A glutamate in a short loop, with a glycine beside it, stood out among the mostly strand residues of this site on large ribosomal subunit protein uL24 from Sulfurimonas denitrificans. The binder was an antibody Fv. All structures, and the direction of every change in binding, were computed predictions that no measurement confirmed.

Target: MAKFKFKKGDTVEIIAGDDRGTKATVLAVLPKKNKVIVEGCKIVKKAIKPTEENTKGGHLNKEMPIDVSNVRKVEA

Starting Fv: VH: QVQLVQSGAEVKKPGASVKVSCKASGYDFLGYFIHWVRQAPGQGLEWMGRINPHRGRAKYAPRLQDRVTMTRDTSTSTVYMELSSLRSEDTAVYYCARSEFRSFAYWGQGTTVTVSS VL: DVVMTQSPLSLPVTLGQPASISCKSSQSLLSDYGLIWLNWFQQRPGQSPRRLIYEASERESGVPDRFSGSGSGTDFTLKISRVEAEDVGVYYCMQSLQLPYTFGQGTRLEIK

Modelled complex:
Amino acid sequence: MAKFKFKKGDTVEIIAGDDRGTKATVLAVLPKKNKVIVEGCKIVKKAIKPTEENTKGGHLNKEMPIDVSNVRKVEA
Amino acid sequence: QVQLVQSGAEVKKPGASVKVSCKASGYDFLGYFIHWVRQAPGQGLEWMGRINPHRGRAKYAPRLQDRVTMTRDTSTSTVYMELSSLRSEDTAVYYCARSEFRSFAYWGQGTTVTVSS
Amino acid sequence: DVVMTQSPLSLPVTLGQPASISCKSSQSLLSDYGLIWLNWFQQRPGQSPRRLIYEASERESGVPDRFSGSGSGTDFTLKISRVEAEDVGVYYCMQSLQLPYTFGQGTRLEIK
């Protein structure tokens, strides 16, 4: 049975793209999509919808999924 | 064991700058963001910013971004927080803390900065 | 910025009795991938803050099981099932959904 390589809490290094060389912690895994969410990496600015308490909305910075081919596990 | 050891107390006059250090040990310094949080006397906690030690890039609280600078020295595993144009309202204990799951499991001992005429 | 509102701000408690602290956020702290970015810290007199709870309900290693966190969305609670003398201090909630991270005003727990 196949195991997904990464788990929440692993320290990883980004090996491609704009965040190349960054080490950070896995926040979540998406095994079916072969992706991980890494703290502070691949950040995009996302508009948030107005609510009763925040009628103007605003923006949320969000980590986008990273393909595991662009990430390697770092030994503690 | 993870340790964050901060520099000693500072007394400054309004208009001066202060630079507080935070030396990390017991873990891979490059793998975790370091945050700075301050606490004015008798007051709550205020997040000031964070630095990625590997890349040296920082993000700051908008209220402070014109006056705060965070840097690091990878050879000594030390981060620095510098606050300029000091005001009496900047009198506080300044803490460094290591990121873990977007939270702070490890804190420095705190550095008291007093701004007085 | 996300506003965090704690209540009560002062909480006198008899030793051995339960205590409950409320924290409300101005927006949901539930992430797109199911984590809840709400944290609780304890600060004893003269000490650095200490993490008690992360992800709304996960207890930090070494924290007694009389501490528990609950809630989702915008309403969160820290409970102490039986208050002990060493629990005196100030308790803070903090959201870490987005920068800048923001704290509640703090709740001062005292033994009466």

Numbering is sequential along each chain. Binder residues are marked VH or VL, and unmarked ones belong to the target. Each variant was built on and compared with the reference, the best design up to that point.

The first variant had asparagine in place of VH Arg50, in CDR-H2. The starting Fv had no reliable docking, so the arginine's contacts were unknown. The predicted effect was neutral, and the pose stayed uncertain.

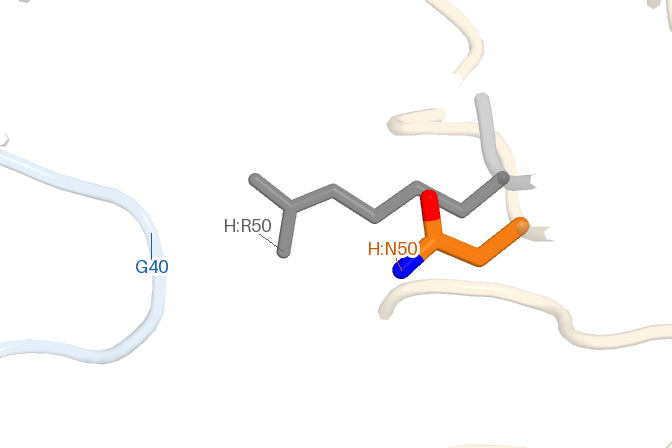
Asparagine in place of VH Arg50 near Gly40, with the old side chain gray, the new one orange and target residues blue. Only one of the repeated predictions is pictured each time, with dashes for its possible hydrogen bonds; the text counts only contacts that most of the models share.

Glycine in place of VH Arg50 removed that side chain altogether. The predicted effect was again neutral, with no dependable pose, so shedding bulk and charge here was apparently not enough.

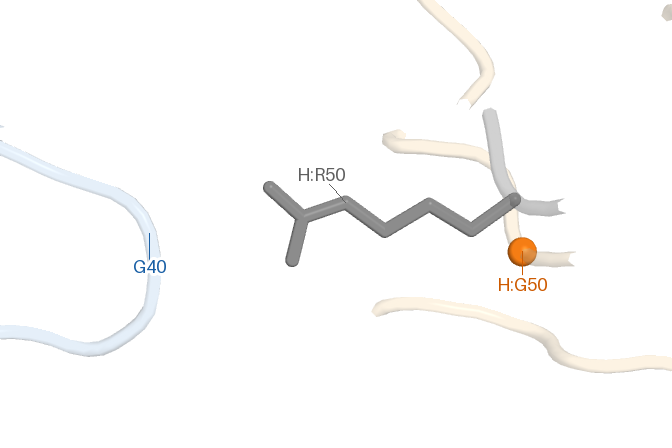
Glycine in place of VH Arg50, with Gly40.

Next came lysine in place of VH Arg102 (CDR-H3) and phenylalanine in place of VL Leu97 (CDR-L3), neither with known contacts. The predicted effect was positive, and this became the reference. A pose emerged in which the lysine lay against Leu27, made a backbone hydrogen bond to Glu39 and formed a salt bridge with Glu63, while the phenylalanine rested on Lys62. Lysine's carbon chain and charged tip plausibly suited a leucine beside acids, but neither mutation was tested alone.

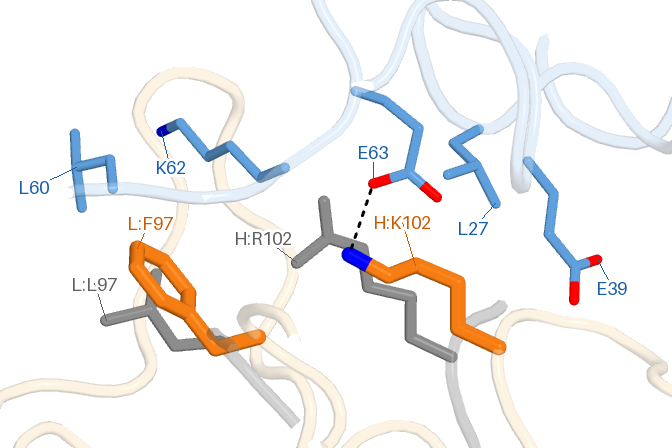
Lysine in place of VH Arg102 and phenylalanine in place of VL Leu97, with Leu27, Glu39, Leu60, Lys62 and Glu63.

Threonine in place of VL Leu99 changed a CDR-L3 residue that touched Asn61 and bonded to it backbone to backbone. This was neutral in the prediction. Threonine held no lasting contact and some VH contacts lapsed, but VL Asp32 paired with Lys62, VL Phe97 reached Leu60 and VH His54 met Lys23, perhaps compensating.

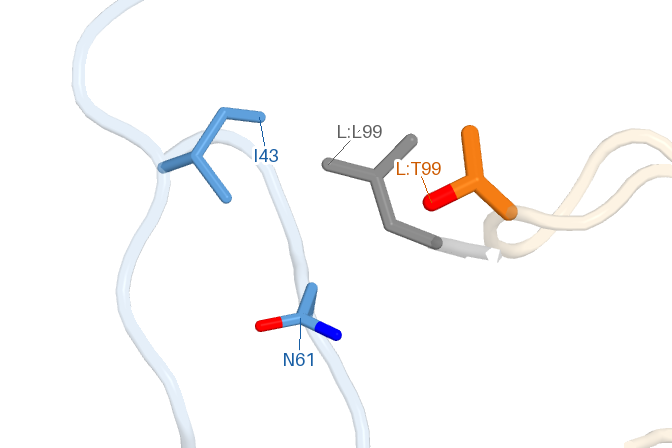
Threonine in place of VL Leu99, with Ile43 and Asn61.

In CDR-H2, methionine went in place of VH Asn52, which hydrogen-bonded to Thr22. The predicted effect was negligible. Methionine packed against Thr22 instead, seemingly an even trade.

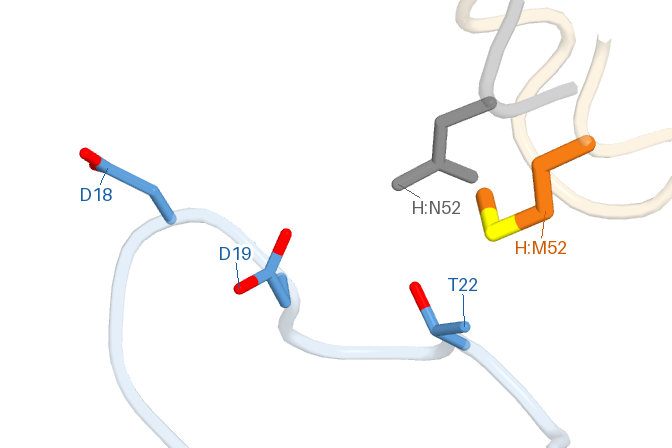
Methionine in place of VH Asn52, with Asp18, Asp19 and Thr22.

Tyrosine in place of VH Ser99 (CDR-H3) came with methionine in place of VL Gln98 (CDR-L3). The serine had grazed Glu39, while the glutamine had bonded to the His59 backbone and lain against Leu60 and Asn61. The predicted effect was strongly negative, and no credible pose remained. Crowding by the ring, loss of the glutamine's hydrogen bond, or both could have been responsible.

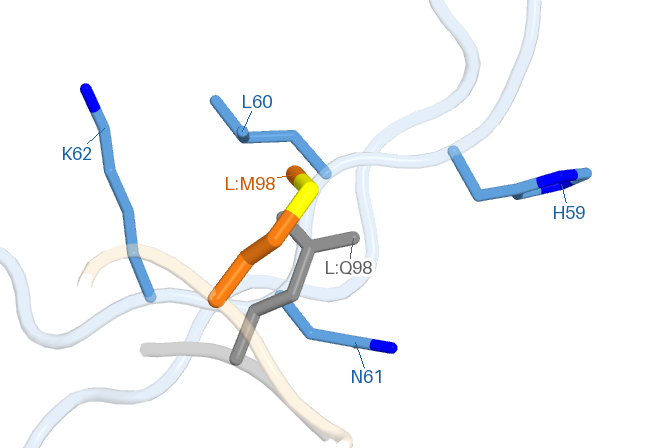
Methionine in place of VL Gln98, with His59, Leu60, Asn61 and Lys62.

In CDR-L1, tyrosine in place of VL Asp32 replaced an acid that only brushed Lys62. The prediction was essentially unchanged. The ring found Leu30, a hydrophobic contact that apparently brought no net gain.

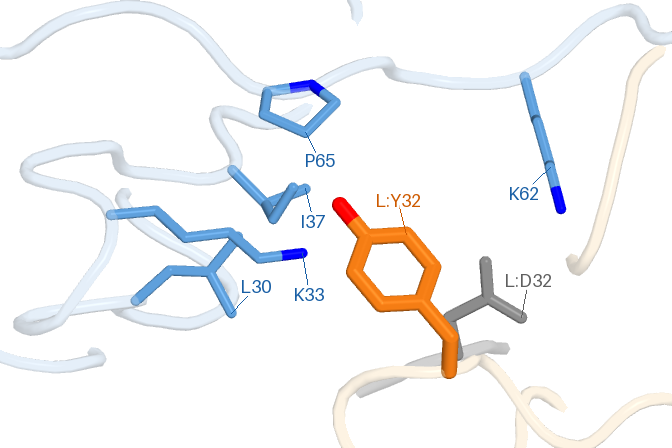
Tyrosine in place of VL Asp32, with Leu30, Lys33, Ile37, Lys62 and Pro65.

Arginine in place of VL Ser28 added charge at a CDR-L1 position with no stable target contact. Its predicted effect was neutral, probably because arginine found no partner either, although some contacts shifted elsewhere.

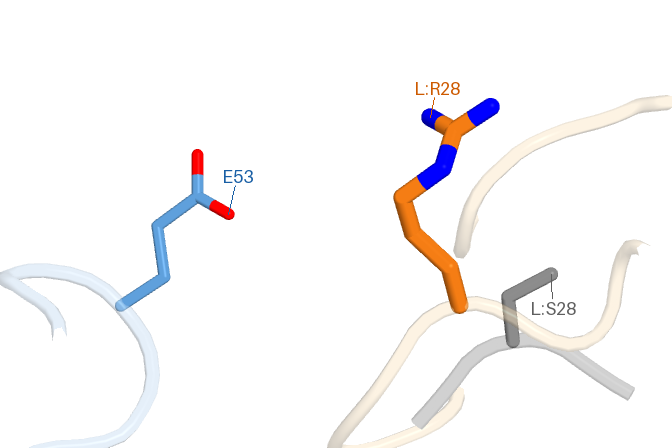
Arginine in place of VL Ser28, with Glu53.

Another variant combined tryptophan in place of VH Phe33 (CDR-H1) with tyrosine in place of VH Ser99. The phenylalanine had covered Thr22 and Gly40, and the serine had just reached Glu39. A strongly negative predicted effect followed, and the docking became unreliable. Both mutations added bulk by the Glu39–Gly40 loop, suggesting crowding. The tyrosine was common to both variants that had lost the pose, which made it a suspect, though it was never isolated.

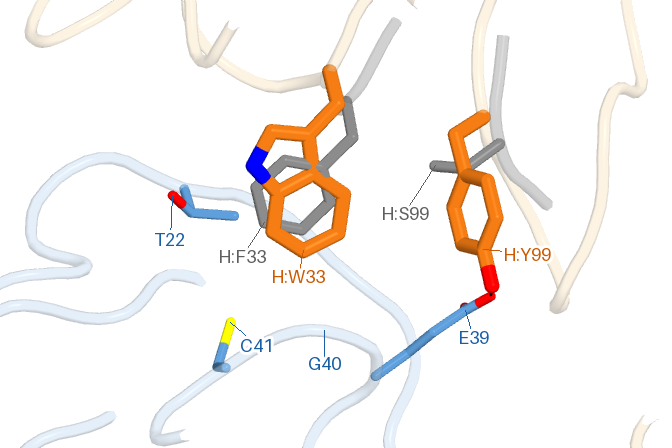
Tryptophan in place of VH Phe33 and tyrosine in place of VH Ser99, with Thr22, Glu39, Gly40 and Cys41.

Serine in place of VH Arg55 (CDR-H2) was paired with leucine in place of VL Trp37 (CDR-L1). The arginine had bonded to the Gly17 backbone, and the tryptophan had rested on Leu27. The predicted effect was negative. Neither replacement kept a steady contact, and hydrogen bonds to Gly40 and Asn61 disappeared elsewhere. The shorter side chains probably fell short of the target, but their shares of the loss could not be separated.

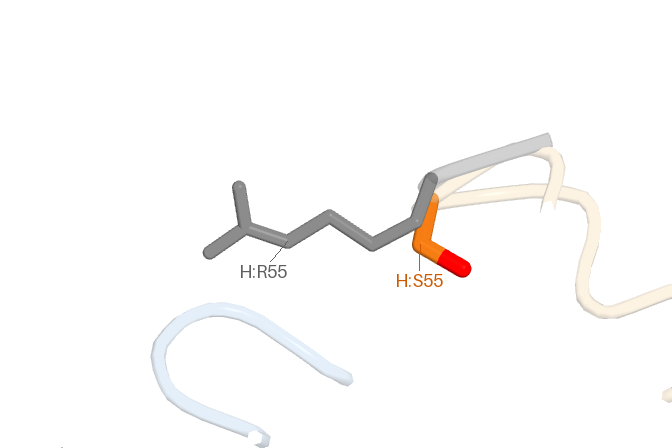
Serine in place of VH Arg55, with the old binder laid onto the new pose.

Asparagine in place of VH Gly31 added a side chain where CDR-H1 bonded backbone to backbone with Lys23. Here the predicted effect was strongly positive, giving a new reference. The asparagine only skimmed Thr11, Lys23 and Ala24, while VH Arg55 settled against Arg20 and VH Asp28 lost its salt bridge to Lys23. These contacts did not explain so large a gain. Replacing a flexible glycine may have steadied the loop.

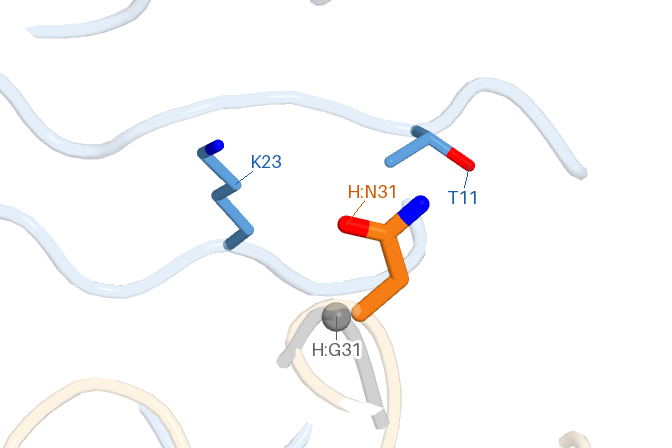
Asparagine in place of VH Gly31 near Thr11 and Lys23, with the old binder laid onto the new pose.

Tyrosine in place of VL Trp37 changed the ring lying on Leu27. The predicted effect came out negative. Tyrosine hardly reached the leucine, which suggested that this hydrophobic spot needed the broad indole, consistent with the earlier leucine variant.

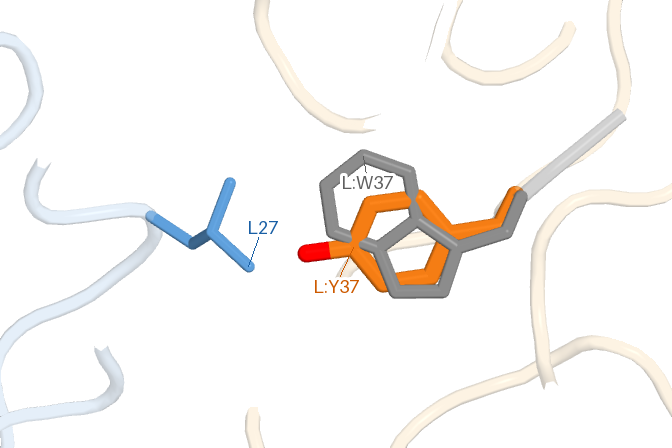
Tyrosine in place of VL Trp37, with Leu27.

Tyrosine also went in place of VL Leu99, which by then touched Ile43 as well as Asn61. The predicted effect was neutral. Both contacts and the backbone bond to Asn61 survived. Together with the threonine result, this implied a tolerant position.

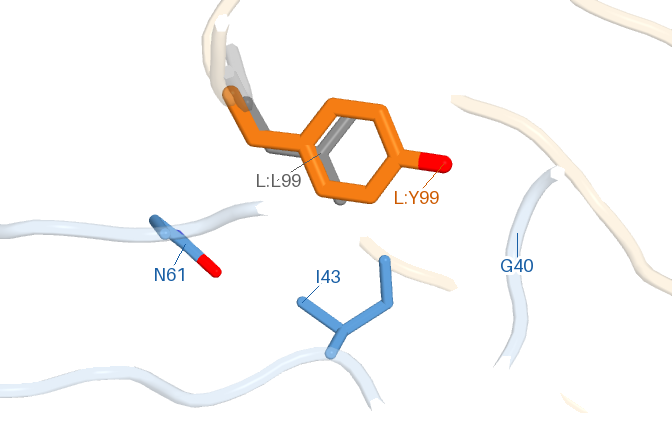
Tyrosine in place of VL Leu99, with Gly40, Ile43 and Asn61.

Histidine in place of VH Arg57 shortened a CDR-H2 residue bonded to the Asp18 backbone. No appreciable effect was predicted. Histidine made no persistent contact, so that bond seemed dispensable.

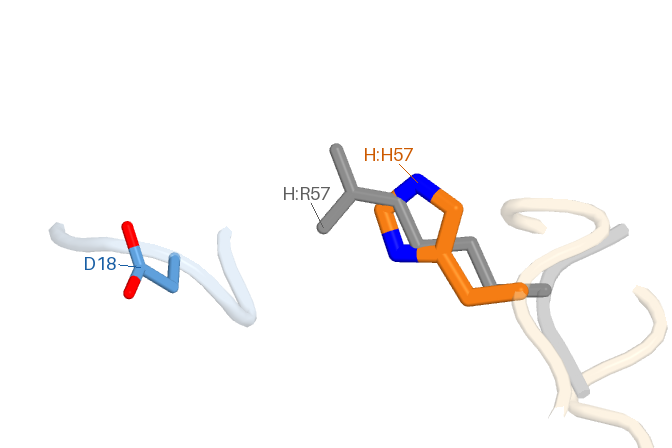
Histidine in place of VH Arg57, with Asp18.

Alanine in place of VH Arg55 trimmed a side chain that lay along Arg20 and bonded to its backbone. The predicted effect was neutral too, although both contacts vanished. This hinted that losing VL Trp37 had driven the earlier paired result, though the reference and replacement differed.

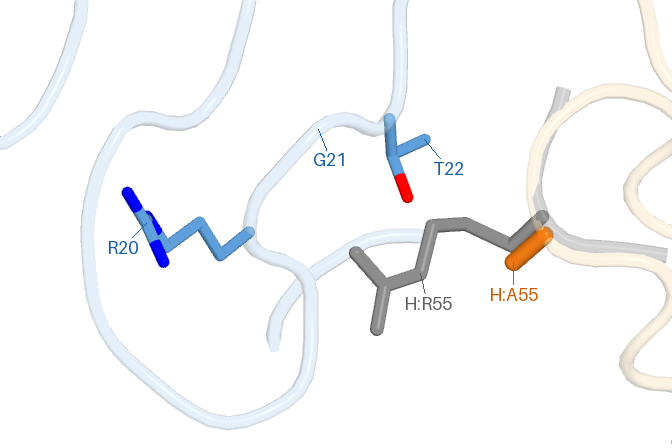
Alanine in place of VH Arg55, with Arg20, Gly21 and Thr22.

Serine in place of VH His54 altered a CDR-H2 residue that touched Gly21 and bonded to its backbone. The predicted effect was positive, and the variant became the reference. Serine bonded to the backbones of both Gly21 and Lys23. VH Asn52 moved its hydrogen bond from Thr22 to the Lys23 backbone, and VH Arg57 gained a salt bridge with Asp18. The small hydroxyl probably let the loop fit closer to this strand, outweighing contacts lost at Glu39 and Ile43.

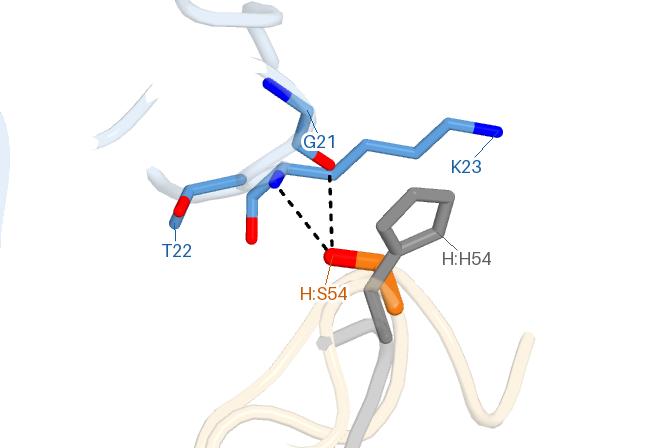
Serine in place of VH His54, with Gly21, Thr22 and Lys23.

Methionine in place of VH Ile34 (CDR-H1) and aspartate in place of VL Glu60 (CDR-L2) changed residues without steady target contacts. Their predicted effect was neutral. Neither new side chain engaged the target, which likely explained it.

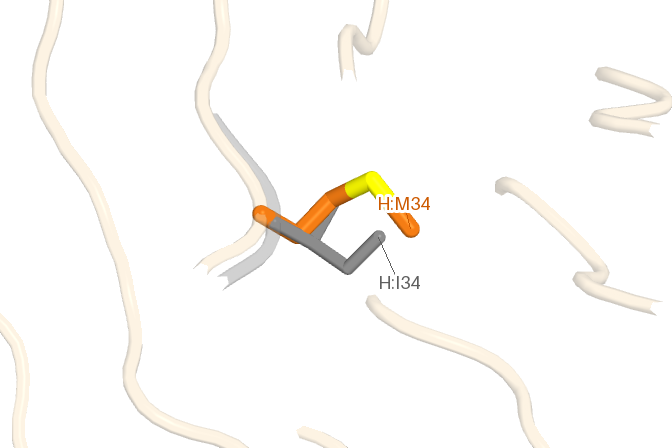
Methionine in place of VH Ile34.

In CDR-H1, tyrosine in place of VH Asn31 came with leucine in place of VH Tyr32. The asparagine had rested on Thr11, and the old tyrosine had grazed Lys23 and Thr25. The predicted effect was negative. The new tyrosine hydrogen-bonded to Thr11 and Thr25, and the leucine's backbone bonded to Lys23, but VH Asn52 and VH Ser54 both lost their bonds to Lys23. CDR-H1 may have gained its contacts at the expense of more useful ones in CDR-H2.

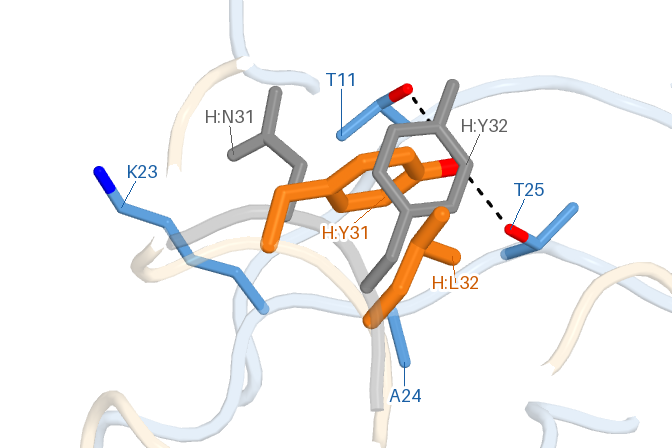
Tyrosine in place of VH Asn31 and leucine in place of VH Tyr32, with Thr11, Lys23, Ala24 and Thr25.

The best design therefore carried VH Asn31, VH Ser54, VH Lys102 and VL Phe97. Relative to the start, the predicted effect was strongly positive, and the interface was modelled with moderate confidence.

Final Fv: VH: QVQLVQSGAEVKKPGASVKVSCKASGYDFLNYFIHWVRQAPGQGLEWMGRINPSRGRAKYAPRLQDRVTMTRDTSTSTVYMELSSLRSEDTAVYYCARSEFKSFAYWGQGTTVTVSS VL: DVVMTQSPLSLPVTLGQPASISCKSSQSLLSDYGLIWLNWFQQRPGQSPRRLIYEASERESGVPDRFSGSGSGTDFTLKISRVEAEDVGVYYCMQSFQLPYTFGQGTRLEIK

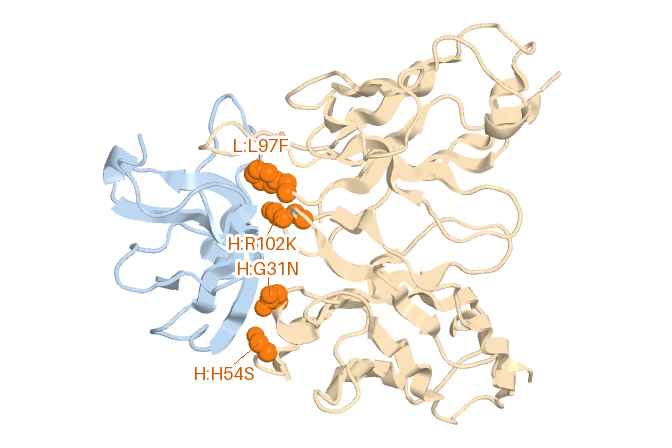
The final complex, with the target pale blue, the binder pale orange and side chains that differ from the start as orange spheres.

For this target, the predictions favored compact polar residues along the Gly21–Ala24 strand: serine at VH 54 to bond with its backbone, and asparagine at VH 31 beside Thr11. Around Leu27 they favored tryptophan at VL 37 and, as a pair, lysine at VH 102 reaching Glu39 and Glu63 with phenylalanine at VL 97 on Lys62. In the final model, VH Phe33, VH Arg50 and VH Ser99 held the Glu39–Gly40 loop, and VL Gln98 lay on Asn61. VH 55, VH 57 and VL 99 made contacts but tolerated the single replacements tried. The predictions argued against shrinking VL Trp37, against CDR-H1 changes that cost CDR-H2 its bonds to Lys23, and most strongly against combinations that put a bulky ring at VH 99 beside Glu39.